# Reshaping an antibody interface against a Clostridium DUF6465 protein

The target, a DUF6465 family protein from Clostridium: MKSKICIQHDGKEVTSNQLLNMFREFWKQTGKKVKDVKNVNLYFVPSQNKCYWIASTFKGEEKGEFEV

The starting antibody Fv: VH: QVQLVESGGGLVKPGGSLRLSCAASGFTFSSYKMTWIRQAPGQGLEWVSYINGDGDRTYYADSVKGRFTISRDNAKNSLFLQMNSLRVEDTAVYYCARVNDDGAMDVWGQGTTVTVSS VL: DIQMTQSPSSLSASVGDRVTITCRASQSVSIFLNWYQQKPGKAPKLLIYAASLLQSGVPSRFSGSGSGTDFTLTISSLQPEDFATYYCQQNYDTSSRTFGQGTRLEIK

The predicted pose of the binder on its target:
Amino acid sequence: MKSKICIQHDGKEVTSNQLLNMFREFWKQTGKKVKDVKNVNLYFVPSQNKCYWIASTFKGEEKGEFEV
Amino acid sequence: QVQLVESGGGLVKPGGSLRLSCAASGFTFSSYKMTWIRQAPGQGLEWVSYINGDGDRTYYADSVKGRFTISRDNAKNSLFLQMNSLRVEDTAVYYCARVNDDGAMDVWGQGTTVTVSS
Amino acid sequence: DIQMTQSPSSLSASVGDRVTITCRASQSVSIFLNWYQQKPGKAPKLLIYAASLLQSGVPSRFSGSGSGTDFTLTISSLQPEDFATYYCQQNYDTSSRTFGQGTRLEIK
């Protein structure tokens, strides 16, 4: 099954794939490789225009946020 | 049924040692981080220790560092807390808890009571 | 360690009241703040994770909000079974998972 999830809030739209790509770019800019991430949870808060995240890697868990 | 059952509590003199066990059932134990939390009589919850799924990363509250050792045996679905150099202030109910992917303690055991007294 | 301070330490309320409990962190914990409920003689129960997300099976009268250092747990219409002690807990710092000191909610 191919799917797309769109989130609309206050005339702004973002998709789940866009959030994932934003995480990947954020992660790479910290000097880390996306392949090292075993699991990532994304918590998008539309009213704040922020996405929070928990990433599991071989070194443990990391947490952060980025502007959407 | 997802379940955690603590055991090994008891009465011990200051300076003594005790080993707590937590038996897990109803879920894939090795996939979950685990933690110990304690509660002194009439007091709030205090985080004690944390271990990742593989058992190769452990963390401790400052109050127990160097005295307590958390470990797990994934083949036996068991979590342990070795408590050495016990003090009166270690008297508490000790809970084990499972930590889910959101970082929350979503399943707790019933607790086992440790009393450190002369 | 990140210190978690709850306010108030205790309060009395009547069934049907709207109740608000706050939690302040000594430094930012982002949204990584959980709320637990504990009744006397029982293990704690998870209510809310990631500041505002309701755990499965928890009634919708419970809600959470906040980010950074300031967080709120709200019970919109207090029920008899809600008289308990409530704890916030941060999971932002991997090396420490500190709890607030607790807020005891009693019947008025």

The site lies mostly on target strands, including N41, Y43, Y52 to I54, E61 and K63, plus the F58 to G60 loop. VL meets the aromatic residues and K63, while VH reaches N41, Y43, the loop and E61. Numbering runs sequentially along each chain, not by an antibody convention.

All structures and outcomes here are computed, and none has been tested experimentally. Each mutant is built on and compared with the incumbent, the best design so far.

## 1. VH D101H + VH D102M

In CDR-H3, both aspartates hydrogen-bond to target N41, D101 through its backbone, and D102 also bonds to Y43. What happens when both change?

The mutant is far less likely to bind, by the model, and has no reliable pose. Methionine cannot reproduce aspartate's hydrogen bonds, though either mutation could be responsible.

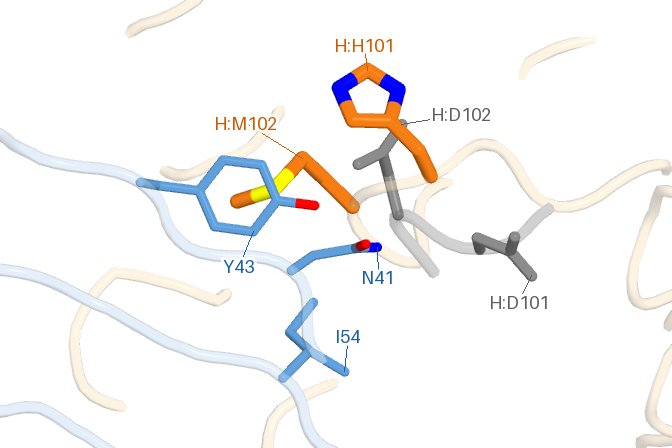
VH D101H + D102M beside target N41, Y43 and I54, with old side chains gray, new ones orange and target residues blue. Here and below, any dashes link polar atoms that lie close in one sampled model; only those that persist from model to model count as bonds in the text.

## 2. VH D101V + VL I31V + VL Y92H

VH D101 bonds to target N41, VL I31 rests on Y43 and Y52, and VL Y92 lies against K63. How does this trio fare?

It is predicted to impair binding severely, leaving the pose uncertain. Both VL side chains shrink, so lost packing may contribute.

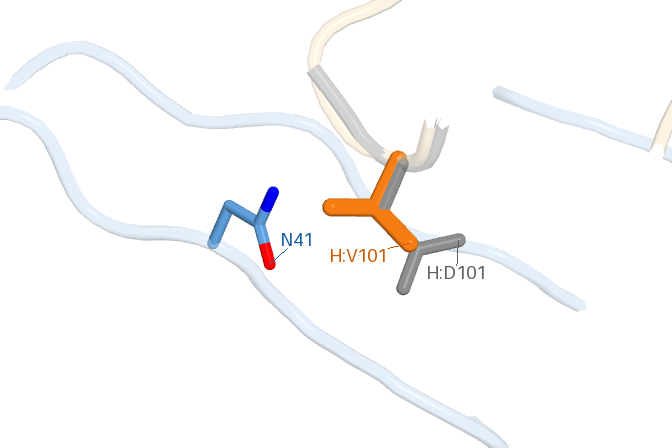
VH D101V near target N41, overlaid on the incumbent's pose.

## 3. VH R57Y + VL I31A + VL F32S

VH R57 bonds to the backbone of target F58 and K59. In CDR-L1, I31 covers Y43 and Y52, and F32 contacts Y43, W53, I54 and K63. What follows from replacing them?

The complex is predicted to be greatly destabilized, with no dependable pose. Losing so much nonpolar surface, along with arginine's hydrogen-bond donors, plausibly explains it.

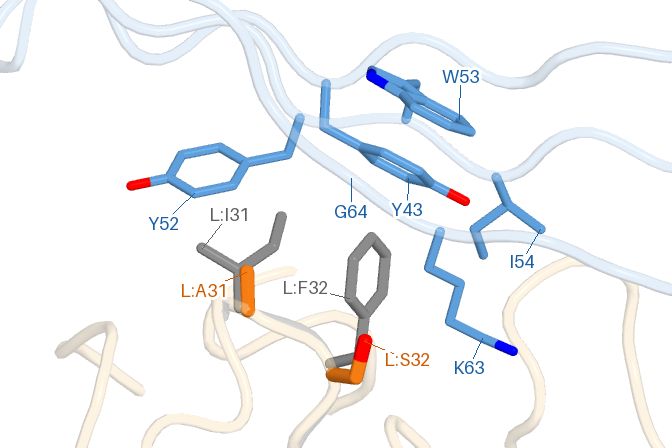
VL F32S + I31A overlaid on the incumbent's pose, near target Y43, Y52, W53, I54 and K63.

## 4. VH R57I + VH D101E + VL A50D

VH R57 holds the target loop, VH D101 bonds to N41, and VL A50, in CDR-L2, touches Y43. Which way does this combination go?

Predicted binding is much weaker, and no clear pose emerges. Isoleucine's side chain cannot hydrogen-bond, and aspartate may sit poorly against an aromatic ring, but neither effect is isolated.

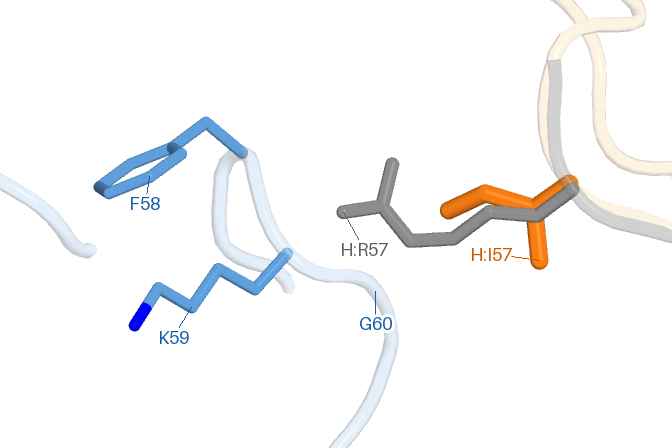
VH R57I overlaid on the incumbent's pose, beside target F58, K59 and G60.

## 5. VL S30N + VL F32M + VL N91S

S30 grazes target Y52, G64 and E65, F32 lies among Y43, W53, I54 and K63, and N91 makes a backbone hydrogen bond to K63. What do these swaps do?

By the model, binding becomes far less likely and the pose unreliable. Flexible methionine may be a poor substitute for a flat ring, although the other mutations could matter too.

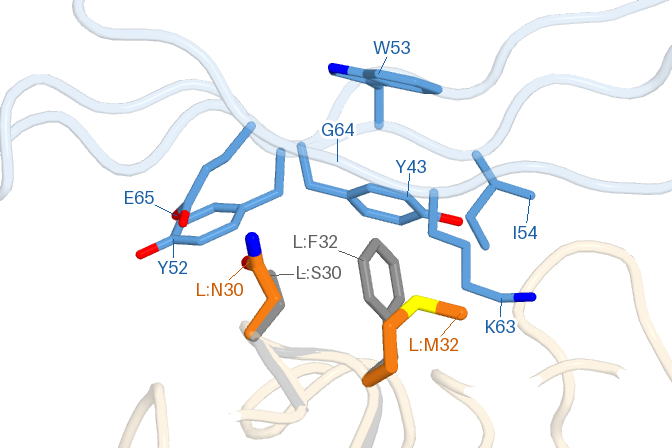
VL F32M + S30N overlaid on the incumbent's pose, near target Y43, Y52, I54, K63 and E65.

## 6. VL N91T

This CDR-L3 asparagine bonds to target K63 through the backbone. What difference does threonine make?

Predicted binding is essentially unchanged, and the starting design stays. T91 keeps the bond, presumably because it does not depend on the side chain.

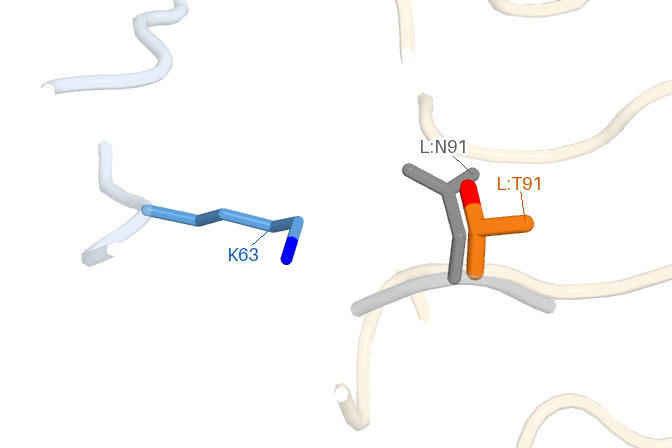
VL N91T beside target K63.

## 7. VL F32H + VL Y92R

Both aromatic residues lie against target K63, with F32 also reaching Y43, W53 and I54. How do histidine and arginine compare?

They are predicted to destabilize the complex sharply, and the pose is unresolved. Arginine may repel K63, while histidine makes a hydrophobic contact more polar.

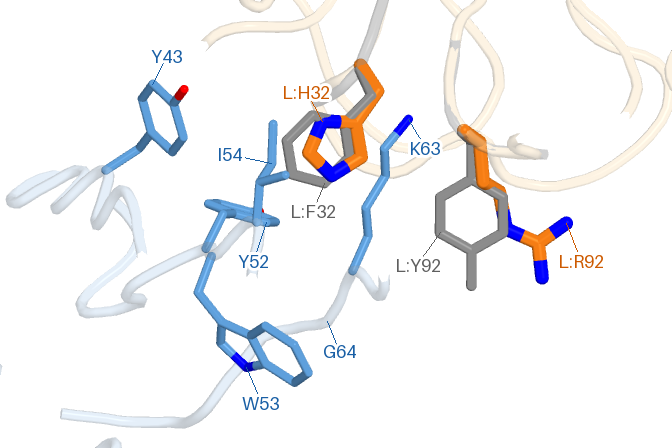
VL F32H + Y92R near target Y43, W53, I54 and K63.

## 8. VL I31T

I31 sits against target Y43 and Y52. What does threonine, also branched but smaller and polar, do here?

This mutation alone is predicted to impair binding greatly, with no trustworthy pose. The tyrosines probably need isoleucine's particular nonpolar shape.

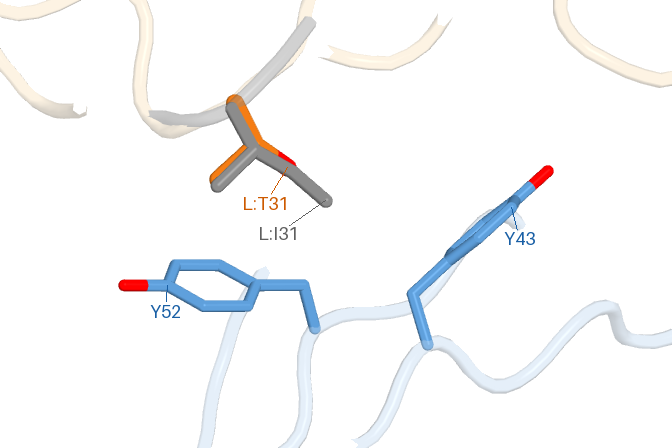
VL I31T overlaid on the incumbent's pose, beside target Y43 and Y52.

## 9. VL S30H + VL A50V

S30 only brushes target Y52, G64 and E65, and A50 touches Y43. What comes of enlarging both?

The mutant is predicted to bind more tightly and becomes the incumbent. H30 presses against Y52 and E65 and hydrogen-bonds to E65, while V50 stays on Y43. Elsewhere, VL framework residue S67 gains a hydrogen bond to Q48, and VL T94 meets E61. The larger side chains probably fill spare room, though their shares cannot be separated.

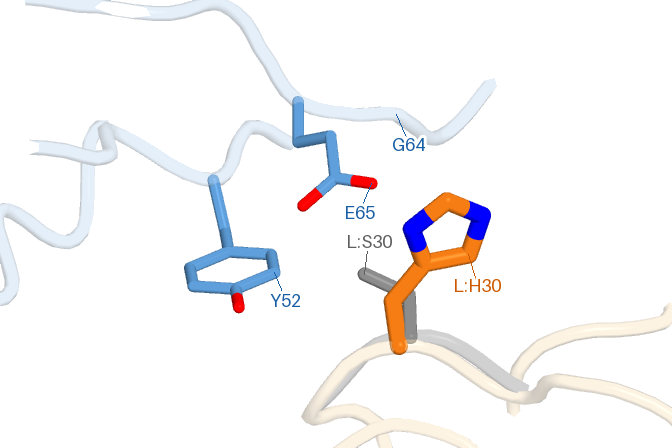
VL S30H beside target Y52, G64 and E65.

## 10. VL I31F + VL T94K

I31 contacts target Y43 and Y52, and T94 contacts E61. How do a ring and a positive charge fare?

The model makes binding far less likely and finds no convincing pose. Lysine could in principle pair with E61, but phenylalanine may fit badly against the tyrosines.

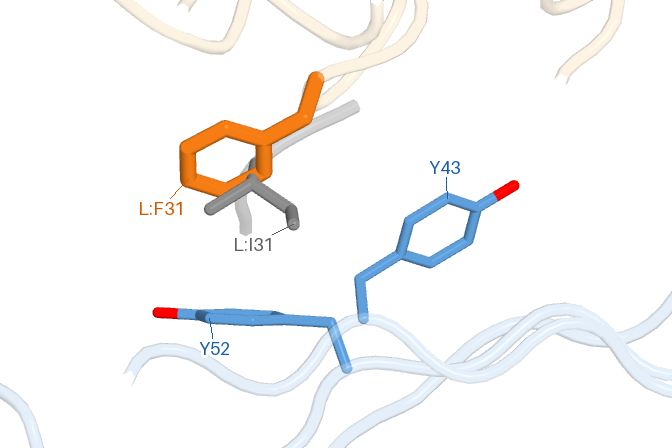
VL I31F beside target Y43 and Y52.

## 11. VH Y50H + VH D102I + VL I31M

VH Y50 skims target E61, VH D102 bonds to Y43, and VL I31 rests on Y43 and Y52. What is their combined effect?

Much weaker binding is predicted, without a settled pose. Losing aspartate's hydrogen bond and isoleucine's branched shape are both plausible causes.

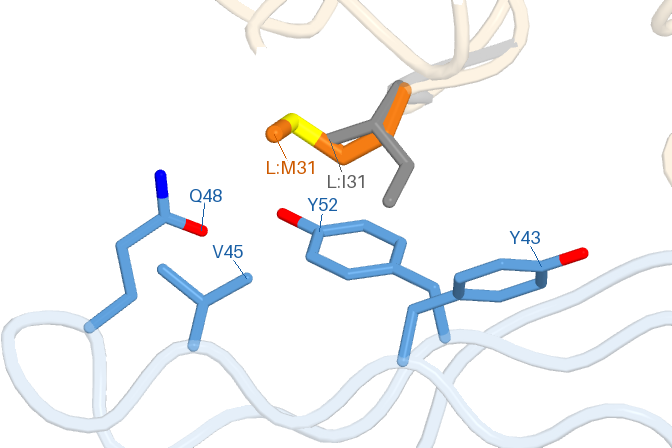
VL I31M overlaid on the incumbent's pose, near target Y43, V45, Q48 and Y52.

## 12. VL N91D

N91 still has its backbone bond to target K63. What does a negative charge do here?

It is predicted to stabilize the complex and is carried forward. D91 keeps the bond and adds a salt bridge to K63, while VL H30 gains contact with G64. Since neutral threonine made no real difference, charge is the likely explanation.

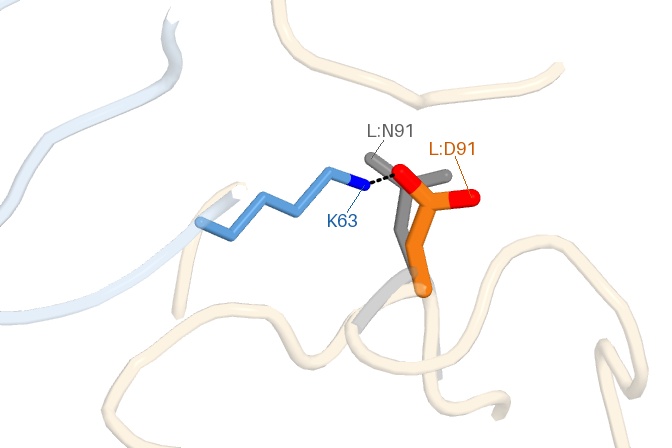
VL N91D beside target K63.

## 13. VH Y50N

This CDR-H2 tyrosine makes only slight contact with target E61. How does asparagine compare?

The mutant is about as likely to bind, by the model, so the incumbent stands. N50 has no lasting target contact, suggesting a marginal position. The VH R57 bond to F58 and the VL H30 contact with G64 disappear, but so does a close approach of like charges, VL R97 and target K63.

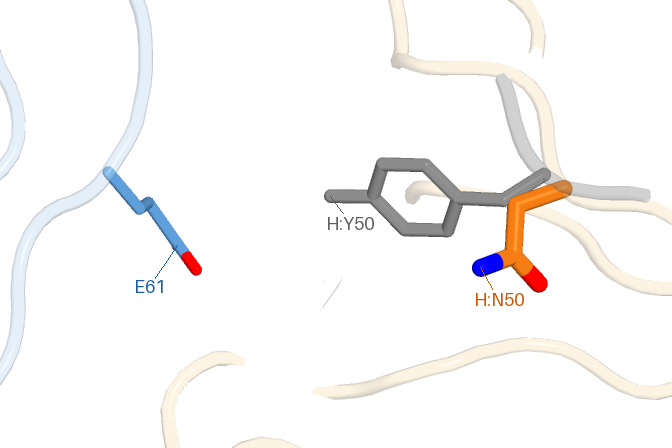
VH Y50N near target E61.

## 14. VL H30W + VL F32H + VL T94G

H30 contacts target Y52, G64 and E65, bonding to the last. F32 now leans on I54 and K63, and T94 grazes E61. What happens when all three change?

Binding is predicted to be severely impaired. W30 extends to K63 but loses the E65 bond, H32 keeps the same neighbours, and G94 loses touch. VL Y92 leaves K63 and VH R57 loses its F58 bond, while VH D102 bonds to N41 and VL L53 meets Y43. The lost bonds and a more polar position 32 may outweigh the gains.

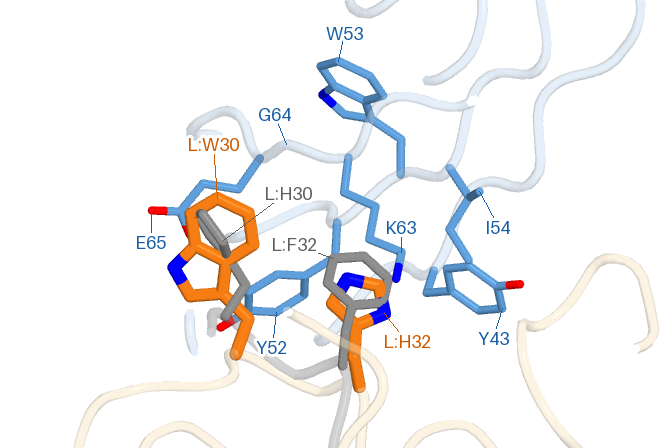
VL H30W + F32H near target Y52, I54, K63, G64 and E65.

## 15. VL I31Y

I31 lies on target Y43 and Y52. What does a tyrosine of the binder's own do there?

The mutant is predicted to bind far more weakly. Y31 keeps Y52 but trades Y43 for V45. VL F32 gains W53 and VL L53 gains Y43, while VL H30 loses G64. The ring apparently cannot sit where isoleucine does.

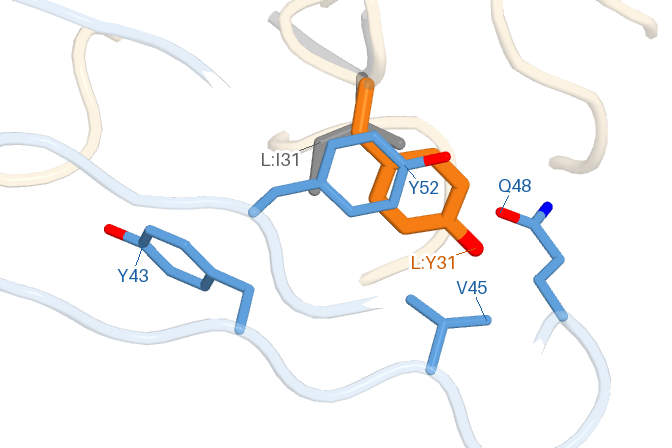
VL I31Y among target Y43, V45, Q48 and Y52.

## 16. VH G103N + VL H30Q + VL R97L

VH G103 has no steady partner, VL H30 contacts target Y52, G64 and E65, and VL R97 sits near the similarly charged K63. Where does this combination lead?

It is predicted to improve binding and replaces the incumbent. N103 hydrogen-bonds to E61 and K63, Q30 preserves histidine's contacts and E65 bond, and L97 makes no lasting target contact. VL F32 also regains Y43. New bonds and reduced repulsion probably help, but no mutation can be credited alone.

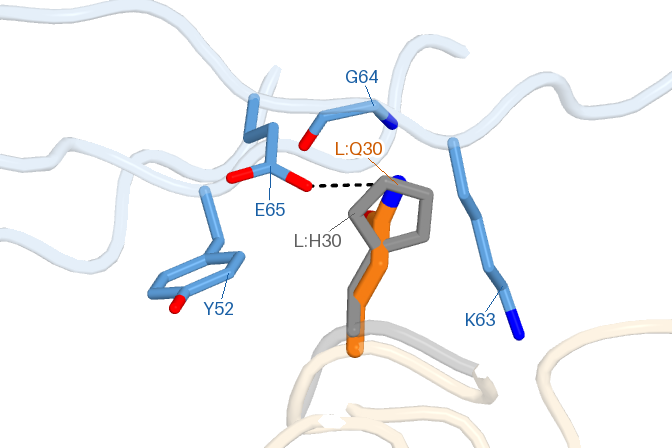
VL H30Q beside target Y52, K63, G64 and E65.

## What the target wants

The best design carries VH G103N + VL S30Q + VL A50V + VL N91D + VL R97L, and is predicted to bind far more tightly than the start, in a confidently modelled pose.

Its sequence: VH: QVQLVESGGGLVKPGGSLRLSCAASGFTFSSYKMTWIRQAPGQGLEWVSYINGDGDRTYYADSVKGRFTISRDNAKNSLFLQMNSLRVEDTAVYYCARVNDDNAMDVWGQGTTVTVSS VL: DIQMTQSPSSLSASVGDRVTITCRASQSVQIFLNWYQQKPGKAPKLLIYVASLLQSGVPSRFSGSGSGTDFTLTISSLQPEDFATYYCQQDYDTSSLTFGQGTRLEIK

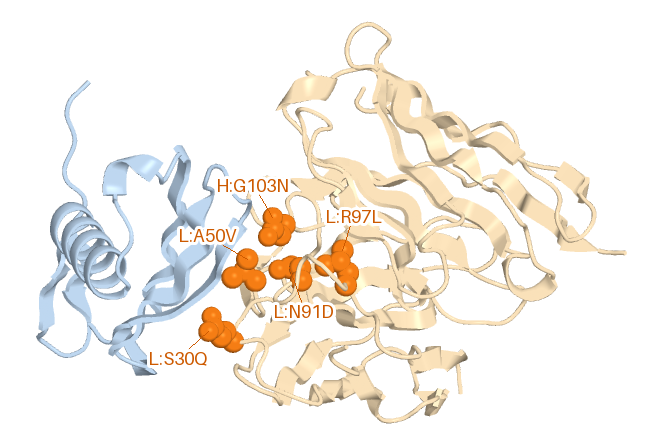
The final complex, with the target pale blue, the binder pale orange and side chains that differ from the start as orange spheres.

The predictions favor nonpolar cover for target Y43, Y52 and I54: isoleucine at VL 31, phenylalanine at VL 32 and valine at VL 50. The case for I31 is clearest, since threonine and tyrosine each greatly weaken predicted binding on their own.

Around target K63, they favor aspartate at VL 91 and, on evidence from combined mutations, tyrosine at VL 92, asparagine at VH 103 and an uncharged VL 97. Glutamine or histidine at VL 30 bonds to E65. Polar anchors complete the interface: VH K33 to E61, VH R57 to the loop backbone, VH D101 to N41, VH D102 to Y43 and VL S67 to Q48.

The predictions argue against reshaping VL I31 and, less directly, against replacing VL F32, removing the VH hydrogen bonds or placing positive charge beside target K63.